The target is a transcriptional regulator with an XRE-family HTH domain, from Eubacteriales.

Target sequence: MLNANEIGNRIRLKIKESGLKQKDIVESSGISKAALSNYISGNRVPDTEAIYKISKELGTSIEWILTGEYTNENFSEDERRIIQAYKNANSGIKEATRKLLDINEPCSTGKSSDSKIG

Starting nanobody, numbered sequentially along its chain: QVQLQESGGGLVQAGGSLRLSCAVSGILVEYAQMYWYRQAPGKQRELVAIILSSGFTKYADSAKGRFTISRDNTKNTVYLQMDNLKPEDTAVYYCNALYEGVRYWGQGTQVTVSS

Predicted complex (target, then binder):
């Protein structure tokens, strides 16, 4: 069950963590001052459009704002360690890992135009 | 690996200008909240400017009207244009990214403003 007070507290926390004030979110998102105040106080749960705007502006997920949990995490500790090791691995290790696990690349075209990130 | 690399610092006379750059790899700046902080000797690190993924910008009072944060998504780089510099702007300037709940810091670049 969603808790309007906890949702409001999480919005308030993320605004502070981002170095922002409520007025900054009003200006950046176009959500009215009254609406944002009601969301933060827990008087009203944000509707679909408001929660999307708030999560985007605050660099967090909709699920975290609504529930206090990140989208998911049904992975075991071992699985999370494997995922992080893969993310940090060089391309040779990533490719070898995909081979060992028999993971085929999705059908995609290599886009060469801006492959020089880094 | 996410890496942030600042450049463009140096020595400048009061009233002058500098443009700091923060080259980012491992994440796309257009999907992050990007920040400039600074730390003067003997002081705590302080926020200077923010640019949100939406392009919204915010400045500390000390920076308003003199500093401009911007980004170039094609170069994956964030900038701080600093105009009308004052000796009190002397500090190490740090780039910072907030992305998916994690903060990433650069090594900093020294800015020294002589009177």
């Amino acid at each position: 069950m969603l808790n309007a007070n906890e949702i409001g507290n999480r919005i308030r926390l993320k605004i502070k963590e981002s170095g922002l004030k409520q007025k900054d979110i009003v200006e950046s998102s176009g959500i009215s001052k009254a609406a944002l105040s009601n969301y933060i106080s827990g008087n009203r749960v944000p509707d679909t459009e408001a929660i999307y705007k708030i999560s985007k502006e605050l660099g967090t997920s909709i699920e975290w704002i609504l529930t206090g949990e990140y989208t998911n995490e049904n992975f075991s500790e071992d699985e999370r360690r494997i995922i992080q090791a893969y993310k940090n691995a060089n391309s040779g290790i990533k490719e070898a890992t995909r081979k060992l696990l028999d993971i085929n690349e999705p059908c995609s075209t290599g886009k060469s135009s801006d492959s020089k990130i880094g | 690996q996410v890496q942030l690399q600042e450049s463009g610092g140096g020595l400048v006379q009061a009233g002058g200008s500098l443009r700091l750059s923060c080259a980012v790899s491992g994440i796309l700046v257009e999907y992050a909240q990007m920040y400039w902080y600074r730390q003067a000797p003997g002081k705590q690190r302080e926020l200077v400017a923010i640019i949100l993924s939406s392009g919204f910008t915010k400045y500390a009072d000390s920076a308003k009207g003199r500093f401009t944060i911007s980004r170039d998504n094609t170069k994956n780089t964030v900038y701080l244009q600093m105009d009308n510099l004052k000796p009190e702007d002397t500090a190490v300037y740090y780039c910072n990214a907030l992305y998916e709940g994690v903060r990433y810091w650069g090594q900093g670049t020294q800015v020294t403003v002589s009177s």

All structures and binding effects here are computed predictions, not experimental findings.

## Design 1: L52H/F56Y

Problem: Is the L52H/F56Y variant predicted to out-bind the starting nanobody, our first baseline?

Solution: No, it falls far short. In the binder's CDR2, Leu52 rests on target Leu20, and Phe56 lies across target Asp24, Glu27 and Ser28. Both become more polar, and no reliable pose emerges. Histidine may be a poor partner for Leu20, but the paired mutations cannot be judged separately.

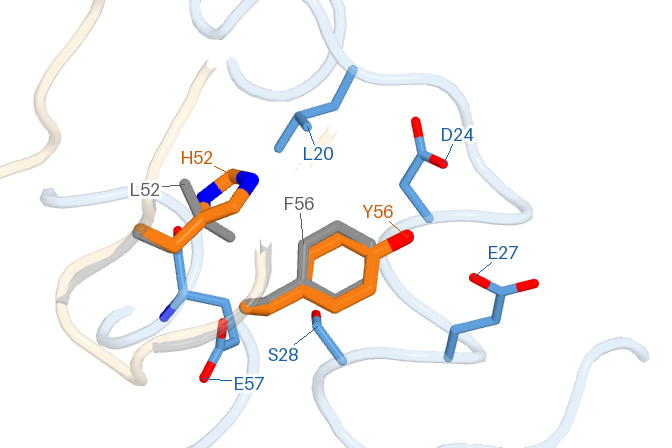
L52H/F56Y overlaid on the baseline pose, with old side chains gray, new ones orange, and target Leu20, Asp24, Glu27, Ser28 and Glu57 blue. Here and below, any dashes link polar atoms that lie close in one sampled model; the text counts only contacts that most of the models share.

## Design 2: E100N

Problem: If the binder carried E100N, would its predicted binding get stronger?

Solution: No, it would stay about the same. Glu100 in CDR3 only grazes target Gly59, while Asn100 forms a backbone-to-backbone hydrogen bond with it. Binder Ser53 settles against target Lys56, but binder Lys58 loses its bond to the target's Gly19 backbone. These changes may offset each other, and the baseline stands.

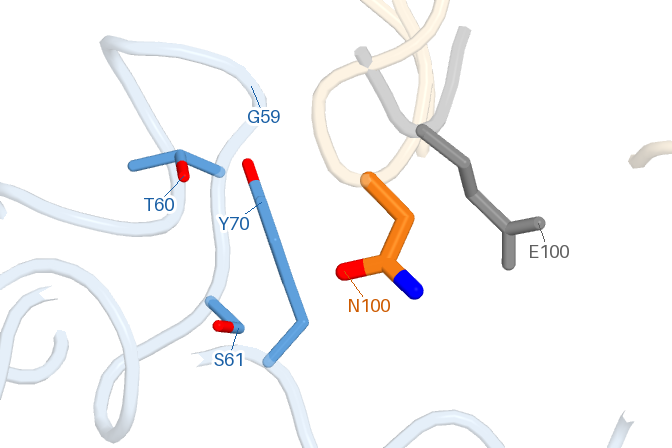
E100N beside target Gly59, Thr60, Ser61 and Tyr70.

## Design 3: F56N

Problem: In which direction does F56N shift predicted affinity?

Solution: Downward. The binder's Phe56 ring covers a helical patch of the target formed by Asp24, Glu27 and Ser28. With the smaller asparagine, the model cannot place the binder with confidence. Polar as this patch is, it seems to need a broad face lying against it.

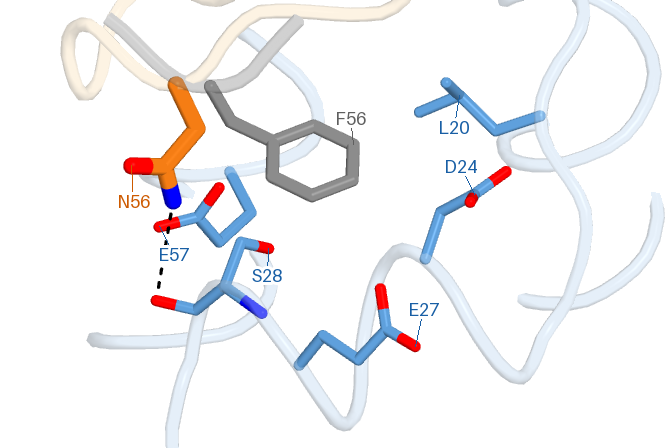
F56N near target Asp24, Glu27 and Ser28.

## Design 4: Y35F/L52G

Problem: With Y35F/L52G, would the binder be expected to hold the target more firmly?

Solution: No, far less firmly. Tyr35 in CDR1 leans on target Ser18 and hydrogen-bonds to its backbone. Phenylalanine lacks the hydroxyl for that bond, and glycine at binder position 52 leaves no side chain to meet target Leu20. Either loss could explain why no dependable pose is found.

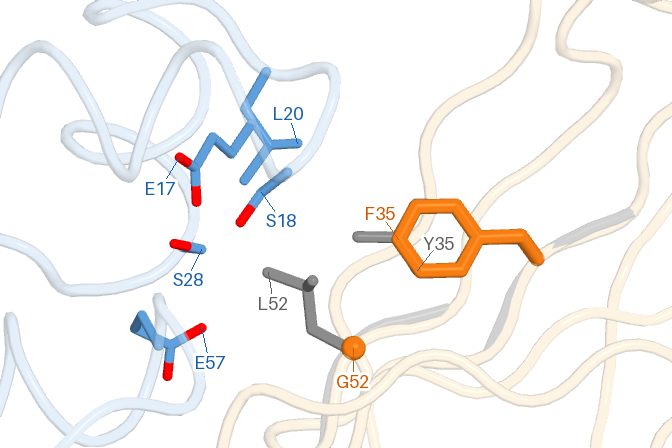
Y35F/L52G overlaid on the baseline pose, near target Ser18, Leu20 and Glu57.

## Design 5: S53G/S54D

Problem: How would you describe the predicted impact of S53G/S54D on binding?

Solution: Strongly negative. In CDR2, Ser53 brushes target Lys56 and Ser54 hydrogen-bonds to target Glu57. The variant has no trustworthy pose. Aspartate would put a negative charge beside Glu57, and glycine may loosen the loop, but neither effect is isolated.

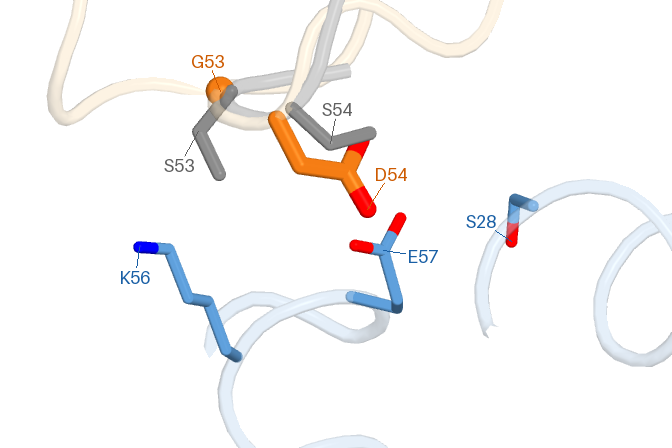
S53G/S54D overlaid on the baseline pose, near target Lys56 and Glu57.

## Design 6: Q33I

Problem: Would Q33I make the binder better?

Solution: Probably, yes; predicted binding improves. Gln33 in CDR1 hydrogen-bonds to target Ser18 and the Glu57 backbone. Isoleucine gives up those bonds and nestles against target Glu57, Leu58 and Gly59, where a helix runs into a loop.

Binder Leu52 and the Ser54 backbone also gain contacts with target Glu57, as does Ser53 with target Lys56, while binder Ile50 and Lys58 let go of target Gly19. A snug nonpolar fit appears to be worth more here than glutamine's bonds. Q33I joins the baseline.

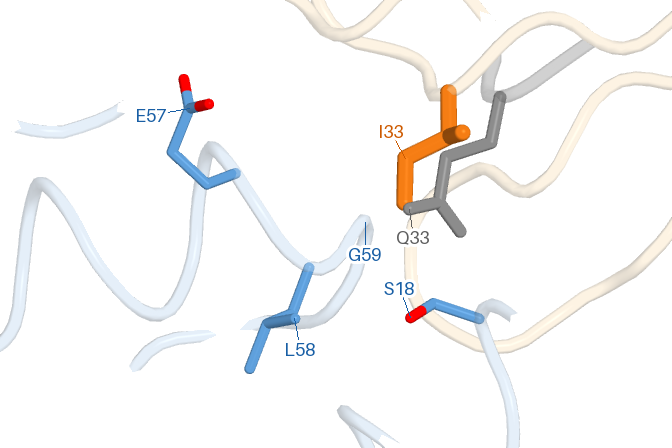
Q33I among target Ser18, Glu57, Leu58 and Gly59.

## Design 7: S53A

Problem: Can the S53A variant out-bind the new baseline in the model?

Solution: No, it ties. Binder Ser53 now touches target Lys56 and hydrogen-bonds to its backbone. Alanine keeps the touch without the bond, and the pose shifts. The hydroxyl seems dispensable in this setting, but the baseline keeps serine.

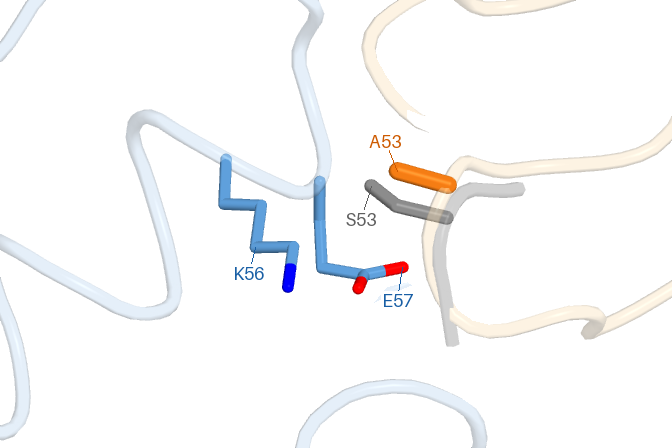
S53A beside target Lys56 and Glu57.

## Design 8: E100D

Problem: If the binder carried E100D, would its computed binding strengthen?

Solution: No, it would hardly change. Binder Glu100 now makes a backbone-to-backbone hydrogen bond with target Gly59, and the shorter aspartate preserves it. A main-chain contact can plausibly survive such modest side-chain swaps, which also fits the result for asparagine. Glu100 stays.

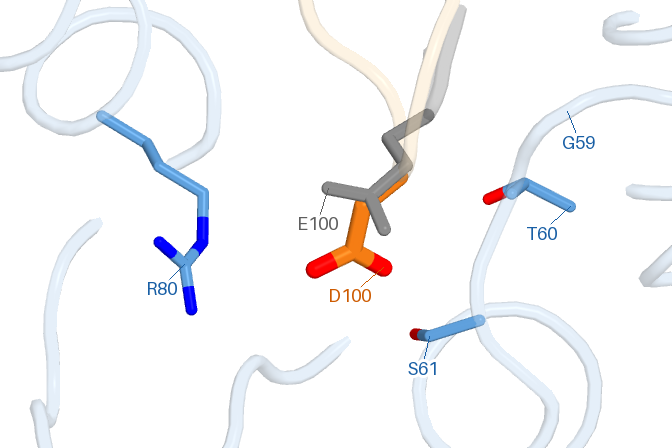
E100D near target Gly59, Thr60, Ser61 and Arg80.

## Design 9: S54T

Problem: Which way does S54T move predicted affinity?

Solution: Downward. Binder Ser54 hydrogen-bonds to target Glu57 through both backbone and side chain, whereas threonine hardly reaches it. The pose shifts, and binder Ser53 comes away from target Lys56. Threonine still has a hydroxyl, so its extra methyl group probably disturbs a tight bonding geometry.

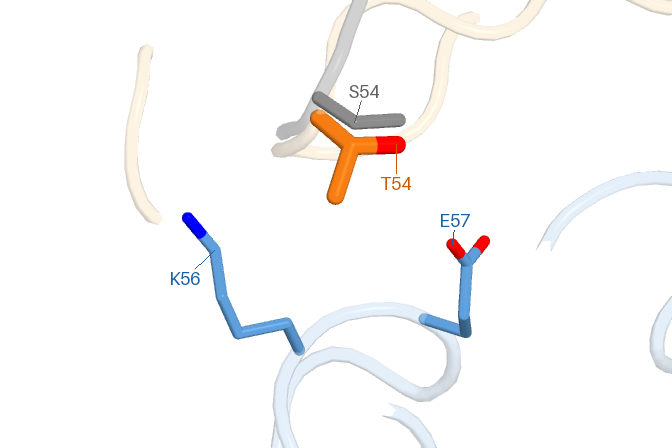
S54T near target Lys56 and Glu57, with the old binder overlaid on the new pose.

## Design 10: G101L

Problem: With G101L, would the modelled binder grip the target more firmly?

Solution: No, less firmly. Leucine retains the backbone bond between Gly101 in CDR3 and target Gly59, and adds contacts with target Thr60, Trp64 and Tyr70. Over in CDR2, however, Leu52 loses its packing on target Glu57, and the Ser54 backbone loses its bond there. New contacts in one loop may cost more valuable ones in another.

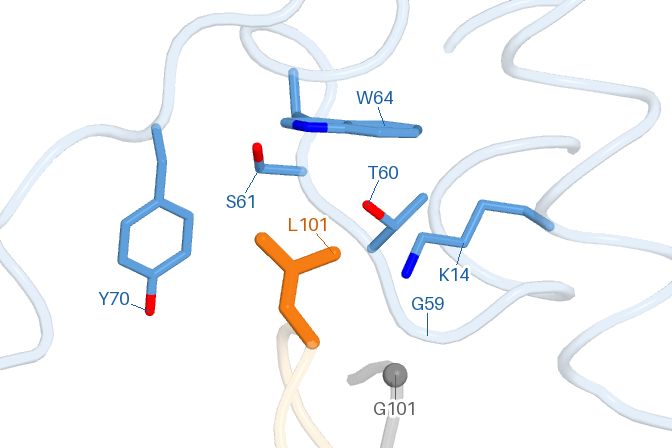
G101L among target Gly59, Thr60, Trp64 and Tyr70.

## Design 11: V29I/F56Y

Problem: What impact is V29I/F56Y expected to have on binding?

Solution: A positive one, most likely. Binder Tyr56 covers target Asp24, Glu27 and Ser28 as phenylalanine does, and its hydroxyl adds hydrogen bonds to the acidic residues. Binder Ser53 gains a bond to target Glu57, while Ile50 slips off target Leu20.

Position 29 in CDR1 has no stable target contact as valine or isoleucine. Tyrosine is therefore the more obvious explanation, though an indirect effect of Ile29 cannot be excluded. The result also casts suspicion on L52H in Design 1. Both V29I and F56Y enter the baseline.

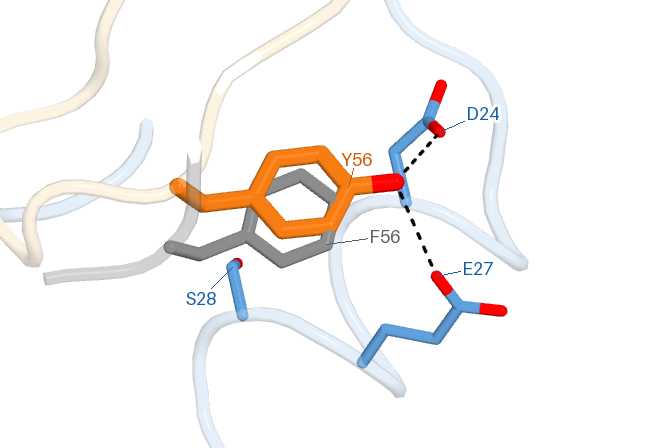
F56Y against target Asp24, Glu27 and Ser28.

## Design 12: L52Y

Problem: Would L52Y improve the binder?

Solution: Probably not; predicted binding looks far worse. Binder Leu52 fits against target Leu20 and Glu57, and tyrosine leaves the model without a convincing pose. A large, rigid ring with a polar tip probably does not suit the space that leucine fills.

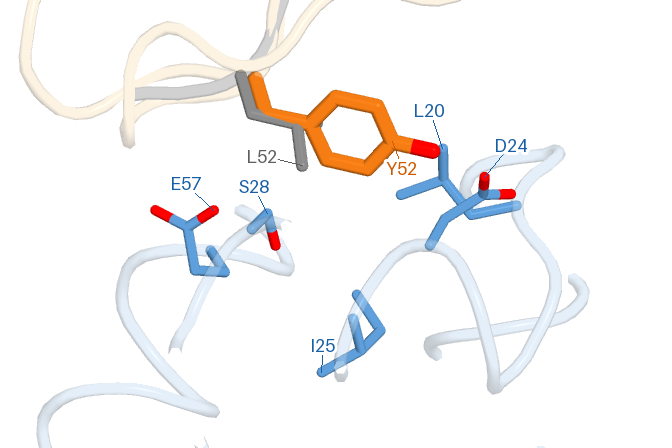
L52Y overlaid on the baseline pose, near target Leu20, Ile25, Ser28 and Glu57.

## Design 13: Y56R/E100F

Problem: Is the Y56R/E100F variant expected to out-bind the baseline?

Solution: No, it falls well short, by a large margin. Arginine might seem a natural partner for target Asp24 and Glu27, but it lacks the ring that binder Tyr56 lays over them. Phenylalanine adds bulk where the backbone of binder Glu100 now bonds to target Gly59 and Tyr70. With no reliable pose and both mutations present, the cause remains open.

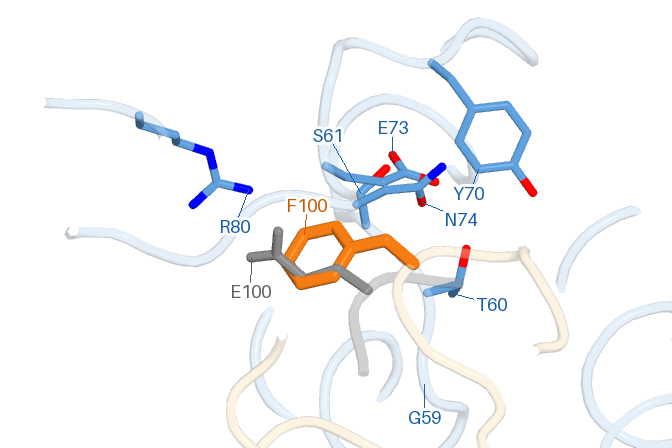
E100F near target Gly59, Thr60, Ser61 and Tyr70.

## Design 14: Y56M

Problem: If the binder carried Y56M, would the model show stronger binding?

Solution: No, it would weaken sharply. Methionine still touches target Asp24, Glu27 and Ser28, but tyrosine's hydrogen bonds vanish, and binder Leu52 parts from target Glu57. Together with the asparagine result, this suggests that a flat aromatic ring matters here, and that a flexible nonpolar chain cannot replace it.

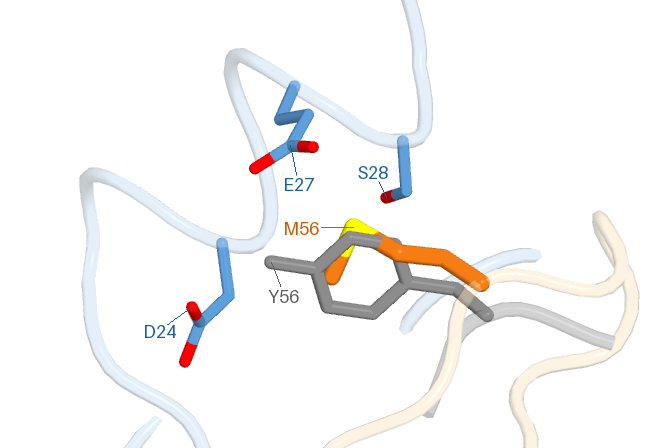
Y56M against target Asp24, Glu27 and Ser28.

## Design 15: I33Q

Problem: In which direction does I33Q shift computed affinity?

Solution: Steeply downward. Binder Ile33 packs against target Glu57, Leu58 and Gly59. The restored glutamine bonds to the Glu57 backbone and still touches Leu58, but the pose moves. Binder Tyr31 and Ser53 leave target Lys56, and Leu52 leaves Glu57. As in Design 6, isoleucine appears to help seat its neighbors.

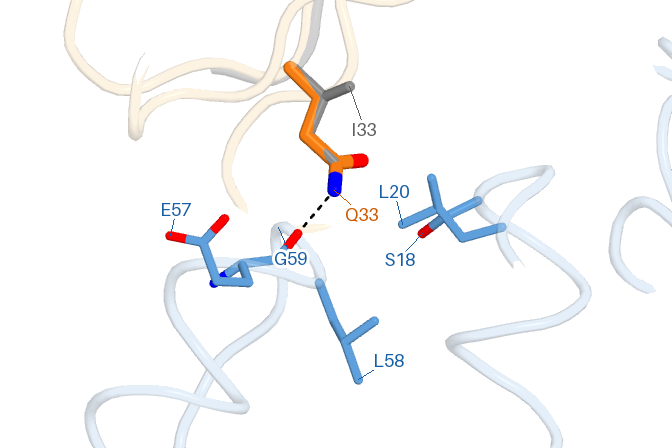
I33Q near target Ser18, Glu57, Leu58 and Gly59, with the old binder overlaid on the new pose.

## Design 16: K58S

Problem: With K58S, would the binder be predicted to hold on more firmly?

Solution: No, much less firmly. Lys58 in CDR2 lies against target Asp24 and forms a salt bridge with it; short, neutral serine scarcely reaches. Binder Ile50 regains target Leu20, but Tyr31 and Ser53 lose their packing on target Lys56, and Ser53 its bond to Glu57. The charge pair probably helps anchor the wider interface.

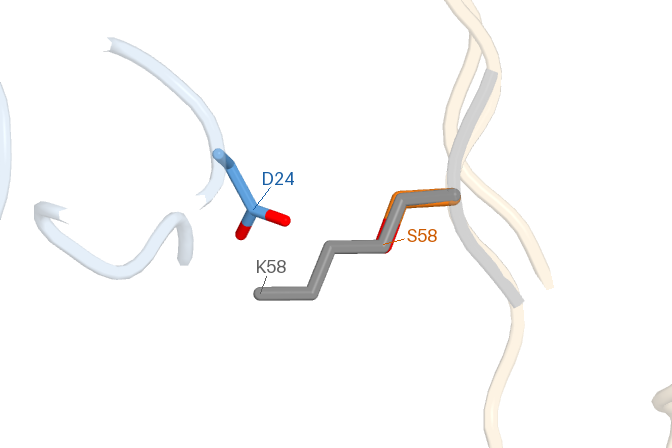
K58S near target Asp24, with the old binder overlaid on the new pose.

## Design 17: L52I/Y56R

Problem: How would you describe the modelled impact of L52I/Y56R on binding?

Solution: Strongly negative. Isoleucine is as nonpolar as binder Leu52 but branches closer to the backbone, which may spoil the fit against target Leu20 and Glu57. Arginine again removes the ring from target Asp24, Glu27 and Ser28, and again no credible pose emerges. Y56R is a suspect, although it is never tested alone.

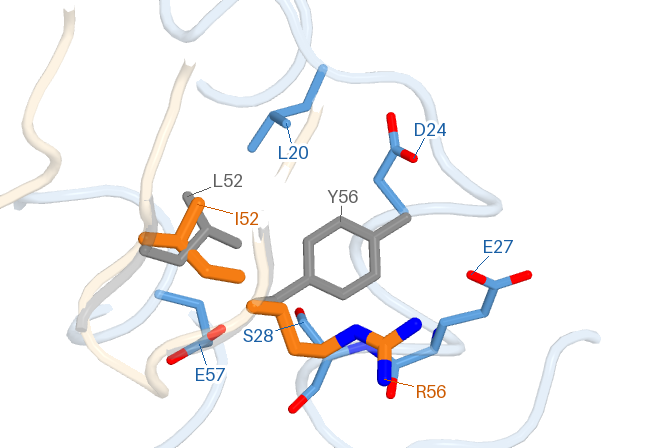
L52I/Y56R overlaid on the baseline pose, near target Leu20, Asp24, Glu27, Ser28 and Glu57.

## Design 18: Y99R

Problem: Would Y99R make for a better binder?

Solution: Probably, yes; predicted binding improves. Position 99 in CDR3 only skims target Gly59, whether it holds tyrosine or arginine. The pose shifts and binder Ile50 returns to target Leu20, but the contacts do not clearly explain the gain. Y99R is carried forward.

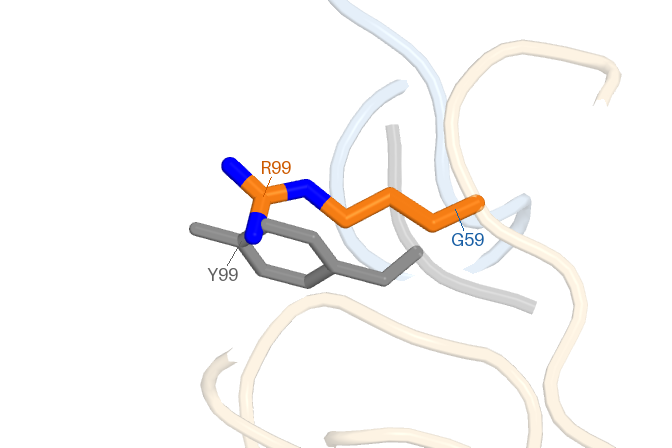
Y99R beside target Gly59.

## What the target wants

The best design carries V29I/Q33I/F56Y/Y99R. It has a confidently modelled interface and is predicted to bind far better than the starting nanobody.

Final sequence: QVQLQESGGGLVQAGGSLRLSCAVSGILIEYAIMYWYRQAPGKQRELVAIILSSGYTKYADSAKGRFTISRDNTKNTVYLQMDNLKPEDTAVYYCNALREGVRYWGQGTQVTVSS

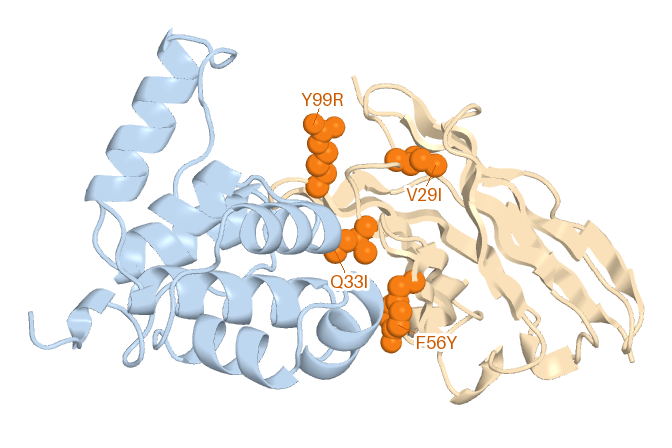
The final complex, with the target pale blue, the binder pale orange, and side chains that differ from the start as orange spheres.

The predictions favor an interface built largely on CDR2. The target's Asp24, Glu27 and Ser28 patch suits an aromatic ring at binder position 56, probably best as tyrosine, with a lysine at 58 to pair with Asp24. Target Leu20 and Glu57 suit leucine at 52, and Glu57 also suits a small serine at 54. In CDR1, the predictions favor nonpolar isoleucine at 33, which ends up against target Ser18 and Leu58.

Binder Tyr35 and Arg103 bond to the target's backbone at Ser18 and Glu17, and binder Glu30 forms a salt bridge with target Lys56, though none of these is tested alone. CDR3 meets target Gly59 and Tyr70 largely through its backbone, with glycine preferred to leucine at 101. Arginine is favored over tyrosine at 99 for unclear reasons. Alanine at 53 and asparagine or aspartate at 100 appear tolerated.

The predictions argue against losing the ring at binder position 56 or the lysine at 58, restoring glutamine at 33, and adding bulk at 52, 54 or 101.